# Designing a minibinder against a Gammaproteobacteria antibiotic biosynthesis monooxygenase

The target is an antibiotic biosynthesis monooxygenase from Gammaproteobacteria; the sequence shown may be one domain of it. The binder is a 90-residue helical minibinder. Structures and binding outcomes on this page were all calculated, and nothing was measured.

Target sequence: MIIVHGIIPIKAAQRDKALDLARVMSEATQTEDGCISYEFYVGLRDPNTLILLQEWENMEALAGHLRTDHMRVFLDELPNVLAGQVMTRRYAVQAEPEPAKETGSPPPIIH

Starting binder sequence: HIREAPNLGSGAINHILAILKGYSGPEQQALLERAERLVEKREELIAAIRASSDSDEEYYEEKEIEYLDELFDLFDDVLDFRIRARRAAQ

Here is the predicted structure of the unmutated complex.
């Protein structure tokens, strides 16, 4: 399983457009093969920060996502609503092996 | 014995190249060189997989993962570059 999260600062003046872009992107992405979940959230500390959390079955599913038409549209429009750079983090995650050996927890979130 | 070739994100590479065509300059050229090297690596990896045996499966699965990690890192860097270039034009 692949987890991807993004931190997306949006312009206060463009908030309605940013939320509409996020909704359209989320609805389209949730229909993709290998998409486990794809959700946008609003930050409590800064309500003009969107958090995007994604879960993909495997790396091929994520690669397929990057080539979609809805991804192209989203990335064409996103700079118009951004207040700053997007920060992205990707994790490869799997179930723990049997108890005889611990191969690791998910990597810590890097700030 | 010939194995079936994986996709290895060919559509994502094409999306990267399409984005870079809209720009110029030394940072764009560096990203384009990275993309061209990934195209070569993809072709080499596909050929090696096609020539491999089932006993090599785990080895090539790891090579596919390494390649896709590089592809995703490049995609992120190209998007970051595009965002910076478009904001500088405002």
């Amino acid at each position: 399983m692949i987890i991807v999260h993004g931190i997306i600062p949006i312009k206060a003046a463009q908030r309605d457009k940013a939320l509409d872009l996020a909704r359209v992107m989320s609805e389209a992405t949730q229909t993709e093969d290998g998409c486990i979940s794809y959700e946008f959230y609003v930050g409590l500390r800064d309500p003009n920060t969107l958090i995007l959390l994604q879960e993909w079955e495997n790396m091929e599913a994520l690669a397929g996502h990057l080539r979609t038409d809805h991804m192209r549209v989203f990335l064409d429009e996103l700079p118009n609503v951004l207040a700053g750079q997007v920060m992205t983090r990707r994790y490869a995650v799997q179930a723990e092996p049997e108890p005889a050996k611990e191969t690791g927890s998910p990597p810590p979130i890097i700030h | 014995h010939i194995r079936e070739a994986p996709n290895l994100g060919s559509g994502a590479i094409n999306h990267i190249l399409a984005i870079l065509k809209g720009y110029s300059g030394p940072e764009q050229q560096a990203l384009l060189e990275r993309a061209e090297r990934l195209v070569e690596k993809r072709e080499e990896l596909i050929a090696a997989i096609r020539a491999s045996s089932d006993s090599d499966e785990e080895y090539y699965e790891e090579k596919e993962i390494e390649y896709l990690d590089e592809l995703f890192d490049l995609f992120d860097d190209v998007l970051d570059f595009r965002i910076r270039a478009r904001r500088a034009a405002q």

## The site and the starting interface

The site on the target is mostly helical, running from Met59 to Asn80, with Thr88 and Arg90 on strands and Lys11, Leu82, Ala83, Gly84 and Val86 in loops. It combines a nonpolar surface (Met59, Leu62, Ala63, Leu66, Met71, Leu75) with charged residues, notably Glu60, Arg67, Asp76 and Arg90.

The binder met it mainly through helix 3. Phe72 sat among target Met59, Leu62, Ala63, Leu66 and Arg90, and Phe75 lay against Leu66 and Leu75. Binder Asp69 and Asp73 formed salt bridges with target Arg90, and binder Arg82 formed one with target Asp76. From helix 1, Ala12 and His15 reached Leu66.

Edits were tried in small groups on the parent sequence, the best design so far. A group was carried forward only if the new design was predicted to be better; otherwise it was dropped.

## F72L, I83L and Q90L

Assuming the binder acquired F72L, I83L and Q90L, the complex with the target was predicted to be far less stable. Leu72 kept contact with target Met59, Leu62, Leu66 and Arg90 but lost Ala63. Leu83 held Leu82 and Val86 and added Pro79, while residue 90, in the end loop, stayed marginal. Binder Arg84 and Arg87 also lost their contacts with Gln85 and the Leu82 backbone. Leucine is smaller than phenylalanine and has no ring, so it probably filled the nonpolar pocket less well.

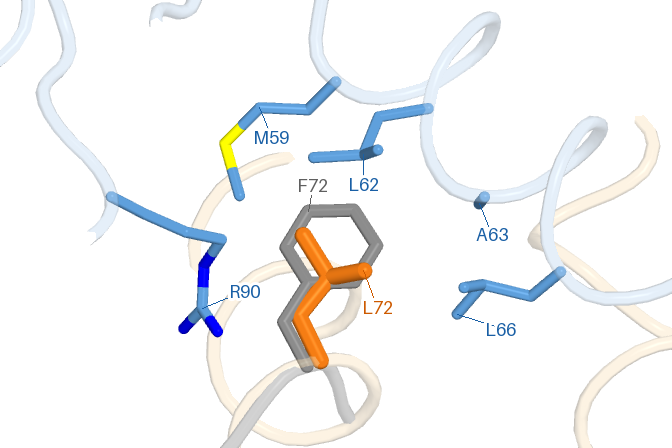
F72L on binder helix 3, with the old side chain in gray, the new one in orange, and target Met59, Leu62, Ala63, Leu66 and Arg90 in blue. In every panel, a dashed line is a polar contact in that particular model; the text counts only contacts that most of the models share.

## G9M, H15M and R84V

With G9M, H15M and R84V in place, the binder was predicted to underperform the parent sequence by a wide margin. Gly9 had lightly touched target Ala63, the His15 side chain had hydrogen-bonded to the Leu66 backbone and lain against Arg72, and Arg84 had rested on Gln85. The modelling gave no reliable placement for the new design, so its contacts cannot be read. One plausible factor is that methionine is a poor substitute for a hydrogen-bonding histidine.

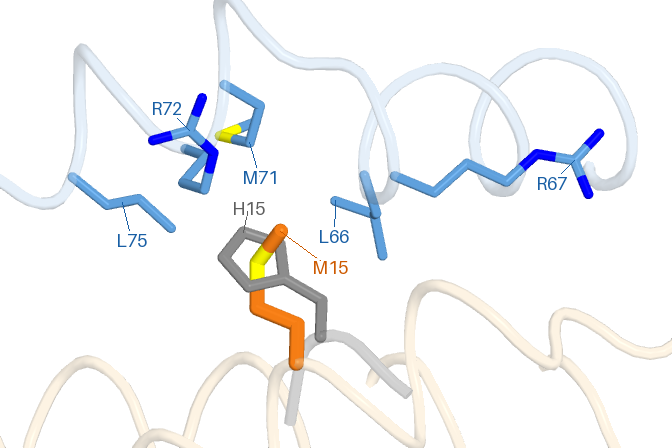
H15M on binder helix 1, beside target Leu66, Arg67, Met71, Arg72 and Leu75.

## I65E, D73E and F75L

In comparison to the parent sequence, the design carrying I65E, D73E and F75L showed a large predicted loss of affinity for the target. All three residues are on helix 3. Ile65 had packed against target Met59, Asp73 had paired with Arg90, and Phe75 had covered Leu66 and Leu75. No trustworthy pose came out, so the edits cannot be separated. The smaller, ringless leucine at 75 may have covered the nonpolar surface less well.

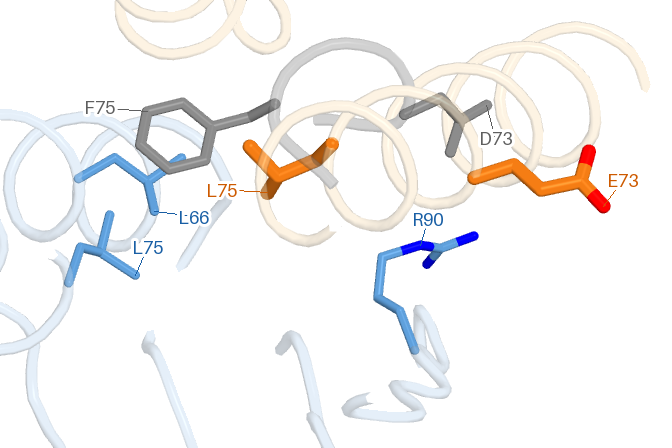
F75L and D73E on binder helix 3, with target Leu66, Leu75 and Arg90.

## A47E and L79R

In the A47E and L79R variant, recognition of the target was predicted to be better, and both edits were carried forward. Residue 47, on helix 2, had no steady target contact before or after. On helix 3, Leu79 had packed against target Leu75; Arg79 kept that contact and added a hydrogen bond to Thr88. The backbone of binder Leu8 also gained a hydrogen bond to Glu60, while Asp80 lost its bond to Gln85. Arginine's long, polar-tipped side chain probably suited this spot, where nonpolar and polar residues lie close together, though the two edits were never tested apart.

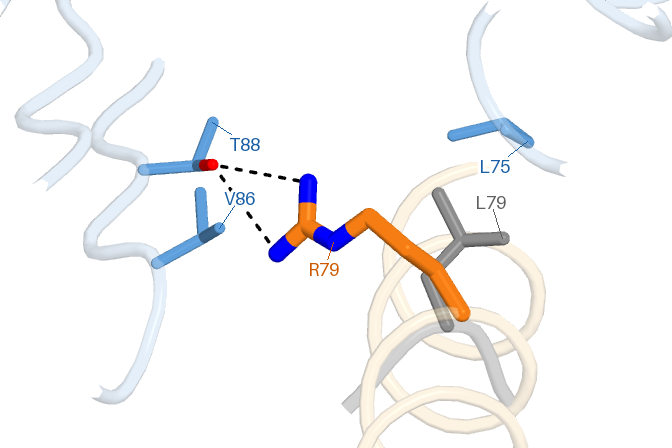
L79R on binder helix 3, near target Leu75, Val86 and Thr88.

## G9F and I65V

Engagement of the target by the G9F and I65V variant was predicted to wane sharply. Val65 still packed on target Met59, as Ile65 had. Phe9 found no steady partner, where Gly9 had brushed Glu60 and Ala63. Nearby, Leu8 lost its backbone hydrogen bond to Glu60, and Ala12 and His15 lost their contacts with Leu66. Binder Arg86 did gain a salt bridge with Asp76. The bulk of phenylalanine in place of glycine may have pushed this end of the binder away.

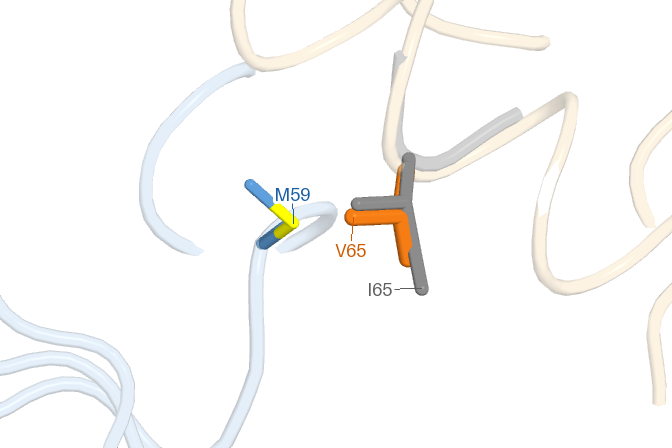
I65V on binder helix 3, facing target Met59.

## I83F and R86L

The predicted effect of I83F and R86L on binding was neutral, and the parent sequence was kept. On helix 3, Phe83 held target Leu82, as Ile83 had, and added Pro79. Leu86 still packed on Pro79 but gave up the hydrogen bond that the Arg86 side chain had made to the Asp76 backbone. The added nonpolar contact may have offset the lost polar one.

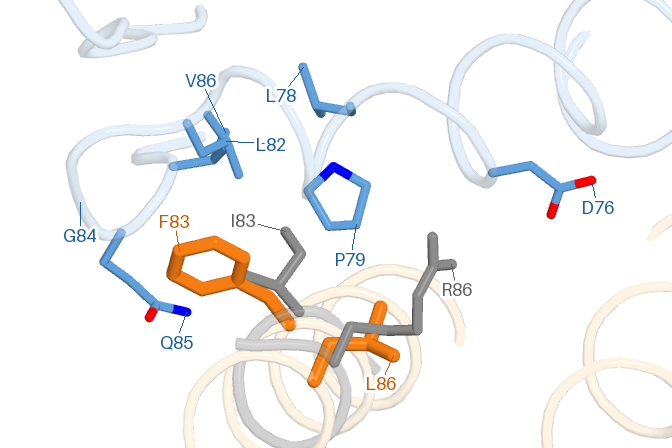
I83F and R86L on binder helix 3, around target Asp76, Leu78, Pro79, Leu82, Gly84, Gln85 and Val86.

## L8D, G11V and H15R

Assuming the binder acquired L8D, G11V and H15R, the complex was predicted to be far less stable. Asp8 exchanged a backbone hydrogen bond to target Glu60 for a salt bridge with Arg67, and Val11 packed on Arg67. The Arg15 side chain hydrogen-bonded to the backbone of Arg67 and Thr68, but it came close to Arg72, which carries the same charge. Ala12 lost Leu66. Repulsion between Arg15 and Arg72 may have outweighed the new contacts.

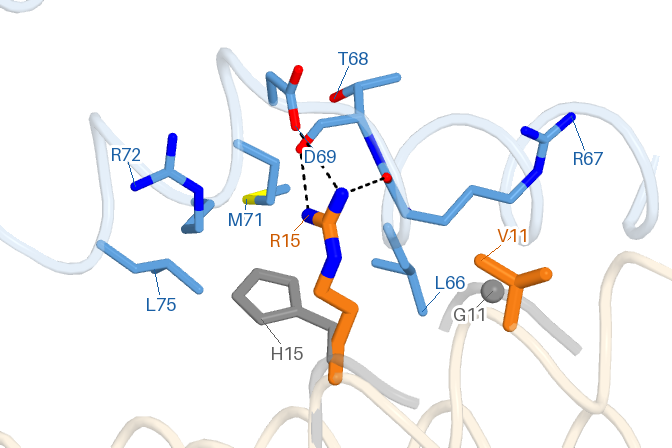
H15R and G11V on binder helix 1, with target Leu66, Arg67, Thr68, Asp69, Met71, Arg72 and Leu75.

## F72Y, F75I and R86K

With F72Y, F75I and R86K in place, the binder was predicted to fall far short of the parent sequence. Phe72 had filled the pocket of target Met59, Leu62, Ala63, Leu66 and Arg90; Phe75 had covered Leu66, Met71 and Leu75; and Arg86 had held Pro79 and the Asp76 backbone. The new design had no dependable pose. Tyrosine's added hydroxyl may sit poorly in such nonpolar surroundings, but the contributions cannot be told apart.

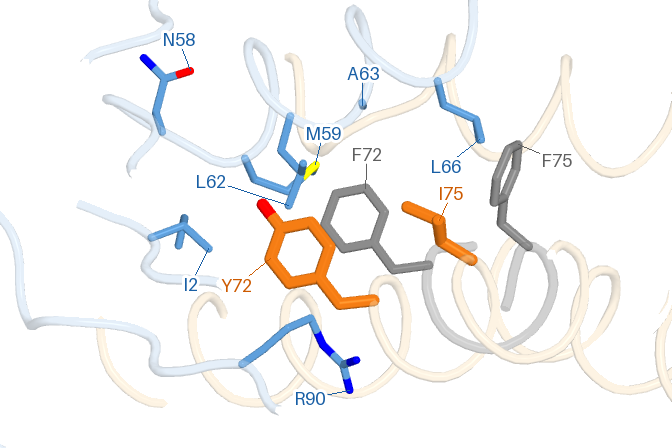
F72Y and F75I on binder helix 3, with target Ile2, Asn58, Met59, Leu62, Ala63, Leu66 and Arg90.

## A12Q and R87K

In comparison to the parent sequence, the design carrying A12Q and R87K showed a large predicted loss of affinity for the target. Ala12, on helix 1, had packed against target Leu66, while Arg87, near the end of helix 3, had only light contacts from Pro79 to Gln85. The new design could not be placed with confidence. A larger, polar glutamine is probably a poor match for Leu66.

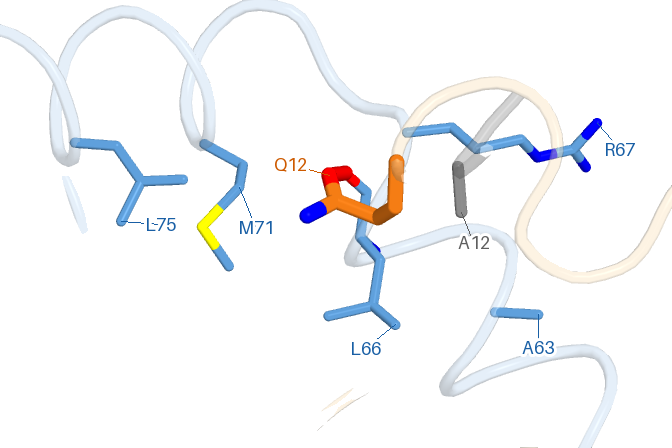
A12Q on binder helix 1, beside target Ala63, Leu66, Arg67, Met71 and Leu75.

## A12Q, I65F and Q90L

In the A12Q, I65F and Q90L variant, recognition of the target was predicted to be much poorer. This time the model could be read: Gln12 had left target Leu66 for Arg67. Phe65 held Met59 and added Ala92, and residue 90 remained marginal. Binder Asp69 and Asp76 gained bonds to Arg90, but Leu8 lost its hydrogen bond to Glu60, and His15 lost its bond to the Leu66 backbone and its contact with Met71. Glutamine's size and polarity may have disturbed the helix 1 contacts.

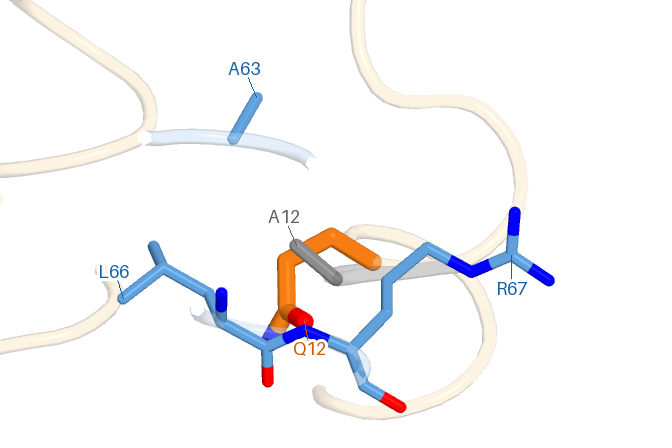
A12Q on binder helix 1, with target Ala63, Leu66 and Arg67.

## D69N, F75L and R82Q

Engagement of the target by the D69N, F75L and R82Q variant was predicted to wane severely. Asp69 had formed a salt bridge with target Arg90, Arg82 had formed one with Asp76, and Phe75 had packed on Leu66, Met71 and Leu75. No firm pose emerged. Asparagine and glutamine are uncharged, so neither salt bridge could survive, which probably contributed.

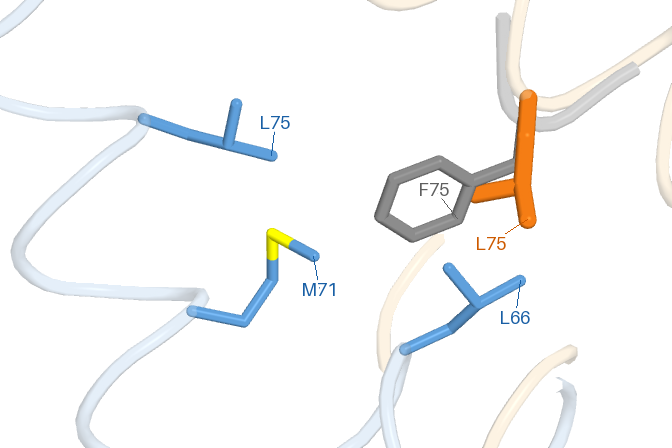
F75L, with the variant laid onto the earlier design's pose, near target Leu66, Met71 and Leu75.

## A12N, D73E and Q90R

The predicted effect of A12N, D73E and Q90R on binding was strongly negative. Ala12 had packed on target Leu66, Asp73 had paired with Arg90, and Gln90 had lightly touched Lys11 and Asn80. The new arrangement could not be modelled reliably. Polar asparagine may suit Leu66 less well than alanine, although the other two edits could also have mattered.

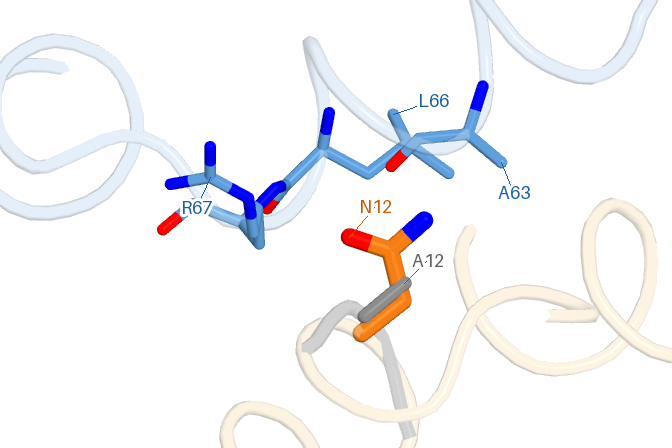
A12N, with the variant laid onto the earlier design's pose, near target Ala63, Leu66 and Arg67.

## L8K and R79M

Assuming the binder acquired L8K and R79M, the complex was predicted to be far less stable. Lys8 kept only a faint contact with target Glu60 in place of Leu8's backbone hydrogen bond. Met79 still packed on Leu75 but lost the bond to Thr88. Binder Asp76 gained a salt bridge with Arg90 and Asp80 a hydrogen bond to Gln85, while His15 lost Met71. Methionine's nonpolar side chain probably could not replace arginine's polar contact.

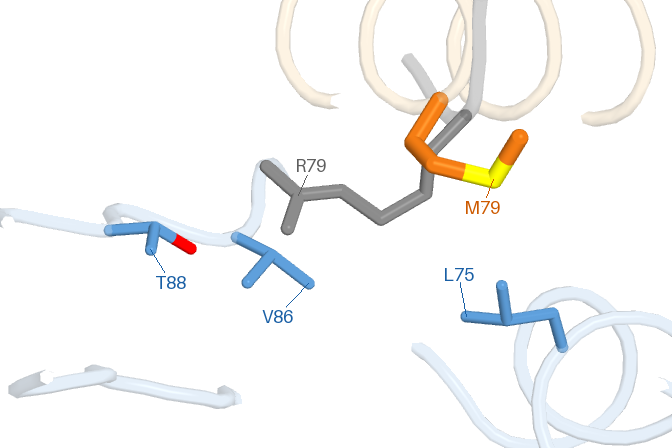
R79M on binder helix 3, near target Leu75, Val86 and Thr88.

## F72A and Q90Y

With F72A and Q90Y in place, the binder was predicted to underperform the parent sequence by a wide margin. Ala72 kept target Arg90 but lost Met59, Leu62, Ala63 and Leu66. Tyr90 found no steady contact. Ile65 also lost Met59, and Leu8 lost its hydrogen bond to Glu60, despite new bonds from binder Asp69 and Asp76 to Arg90. Alanine is probably too small to fill the pocket that phenylalanine had occupied.

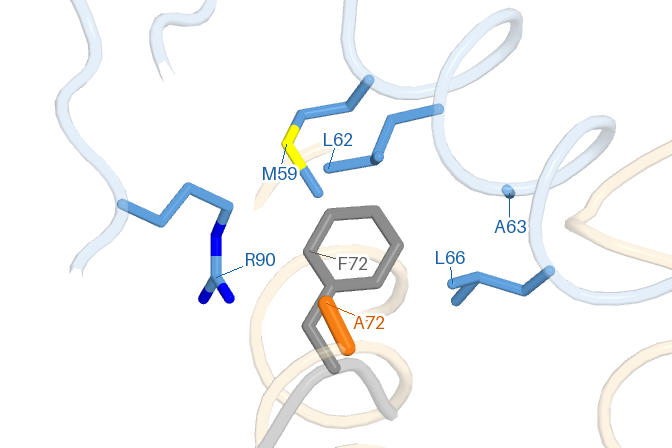
F72A on binder helix 3, with target Met59, Leu62, Ala63, Leu66 and Arg90.

## N7P, L68Y and R86A

In comparison to the parent sequence, the design carrying N7P, L68Y and R86A showed a predicted gain in affinity for the target, and all three edits were carried forward. Pro7, in the first loop, packed on target Glu60, which Asn7 had only grazed. Leu68 had packed on Met59; Tyr68 did so too, and added packing and a hydrogen bond to Glu60. Ala86 kept Pro79 without Arg86's bond to the Asp76 backbone. The Gly9 backbone gained a hydrogen bond to Glu60, and binder Asp76 a salt bridge with Arg90. His15 moved from Leu66, Met71 and Arg72 to Arg67. Tyrosine's mix of ring and hydroxyl probably suited Met59 beside Glu60, but no variant isolated it.

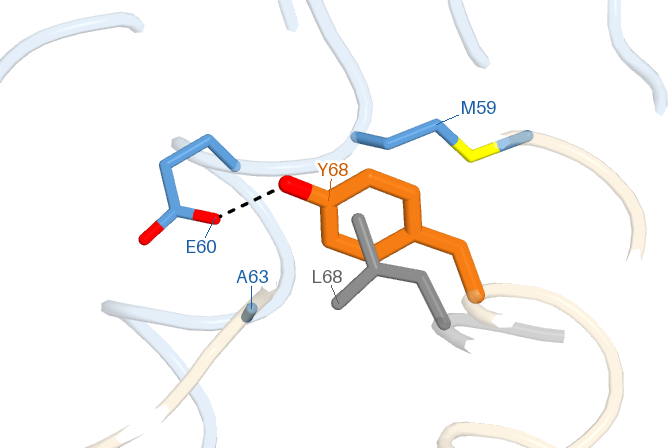
L68Y on binder helix 3, with target Met59, Glu60 and Ala63.

## I46V and I65E

In the I46V and I65E variant, recognition of the target was predicted to be intact, and the parent sequence was kept. Residue 46, on helix 2, had no steady target contact in either design. Residue 65 only skimmed target Met59, both as isoleucine and as glutamate. With so little contact there, the change to a charged side chain probably cost little.

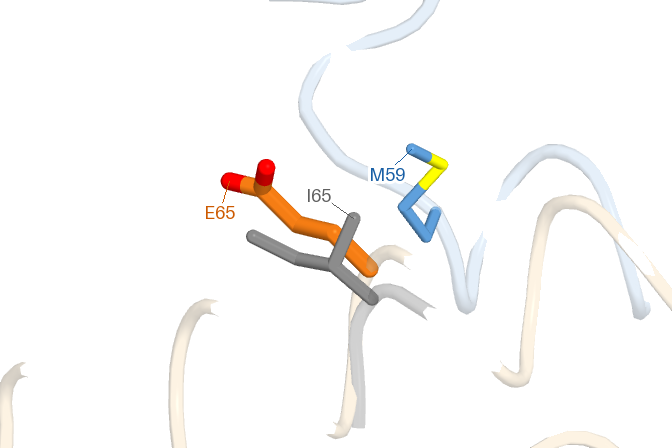
I65E on binder helix 3, near target Met59.

## K21R and R87Q

Engagement of the target by the K21R and R87Q variant was predicted to persist unchanged, and neither edit was adopted. Residue 21, on helix 1, had no steady target contact before or after. Arg87 had packed on target Pro79, and Gln87 touched Pro79 and Leu82 only lightly. Position 87 lies at the edge of the interface, which may explain its tolerance.

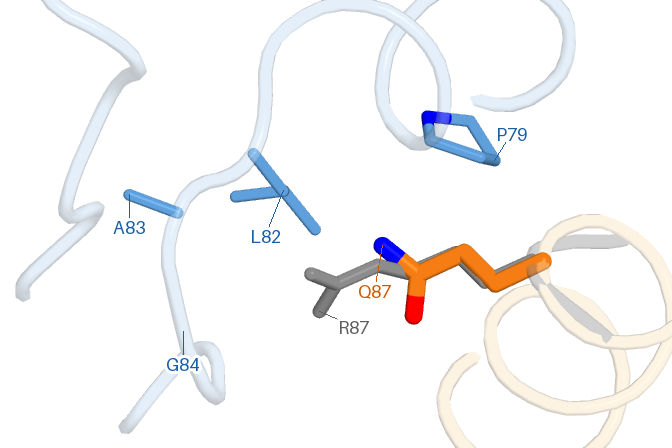
R87Q near the end of binder helix 3, with target Pro79, Leu82, Ala83 and Gly84.

## F75W, D76K and D80M

The predicted effect of F75W, D76K and D80M on binding was strongly negative. Trp75 kept target Leu66, Met71 and Leu75, and Met80 gained Gln85 in place of a faint touch on Val86. Lys76, however, lost Asp76's salt bridge with Arg90, and binder Asp73 lost its own. Putting a positive lysine near the positive Arg90 is the likeliest source of trouble.

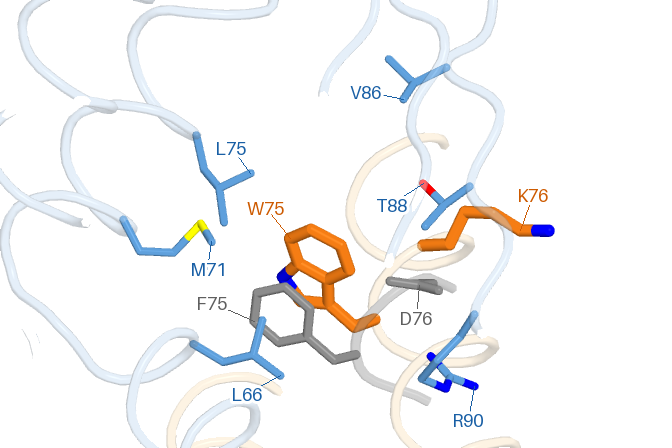
F75W and D76K on binder helix 3, with target Leu66, Met71, Leu75, Val86, Thr88 and Arg90.

## D69E, L71V and F72L

Assuming the binder acquired D69E, L71V and F72L, the complex was predicted to be far less stable. The binder shifted on the target. Glu69 only grazed target Arg90, where Asp69 had made a salt bridge and a backbone hydrogen bond. Leu72 lost the whole pocket, and Val71 lost a faint touch on Ala63. Pro7, Gly9 and Tyr68 all lost their contacts with Glu60. The smaller leucine may have anchored the helix less firmly, but the three edits cannot be separated.

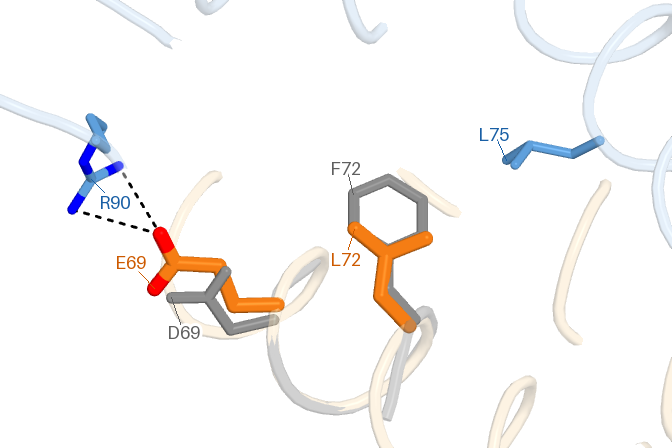
F72L and D69E, with the old binder laid onto the new pose, near target Leu75 and Arg90.

## The overall best design

The best design overall was the parent sequence left after these trials. It carries A47E, L79R, N7P, L68Y and R86A, and is predicted to bind better than the starting design.

Final binder sequence: HIREAPPLGSGAINHILAILKGYSGPEQQALLERAERLVEKREELIEAIRASSDSDEEYYEEKEIEYYDELFDLFDDVRDFRIRAARAAQ

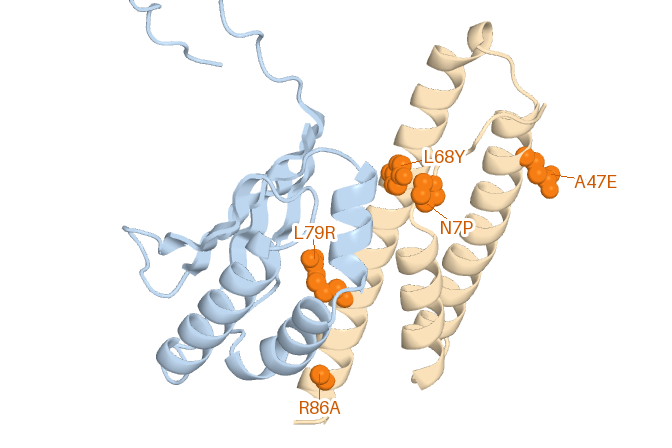
The whole final complex, with the target in pale blue, the binder in pale orange, and the side chains that differ from the start as orange spheres.

## What this target wants from a binder

The predictions favor a helix with an aromatic, nonpolar center. Position 72 should stay phenylalanine, facing target Met59, Leu62, Ala63 and Leu66: designs with leucine, tyrosine or alanine there all fell well behind. Phenylalanine also looks best at 75, against Leu66, Met71 and Leu75. Every replacement at either position came with other edits, so the case is strong but not isolated.

Around that center, charge should complement the target. Aspartates at 69, 73 and 76 suit Arg90, and arginine at 82 suits Asp76. Swapping aspartate for glutamate, or removing or reversing a charge, appeared only in losing groups. Arginine at 79 can cover Leu75 and reach Thr88, and tyrosine at 68 can serve both Met59 and Glu60.

At the other end of the interface, position 12 seems to want a small residue such as alanine, and glycine at 9 is safer than a bulky side chain. Histidine at 15 is the safer choice over methionine or arginine, though again the evidence is shared with other edits.

The edge is more forgiving. Glutamate at 65, phenylalanine at 83, leucine at 86 and glutamine at 87 each appeared in a design predicted to match its parent. Further changes look less risky there than at the aromatic center or around Arg90.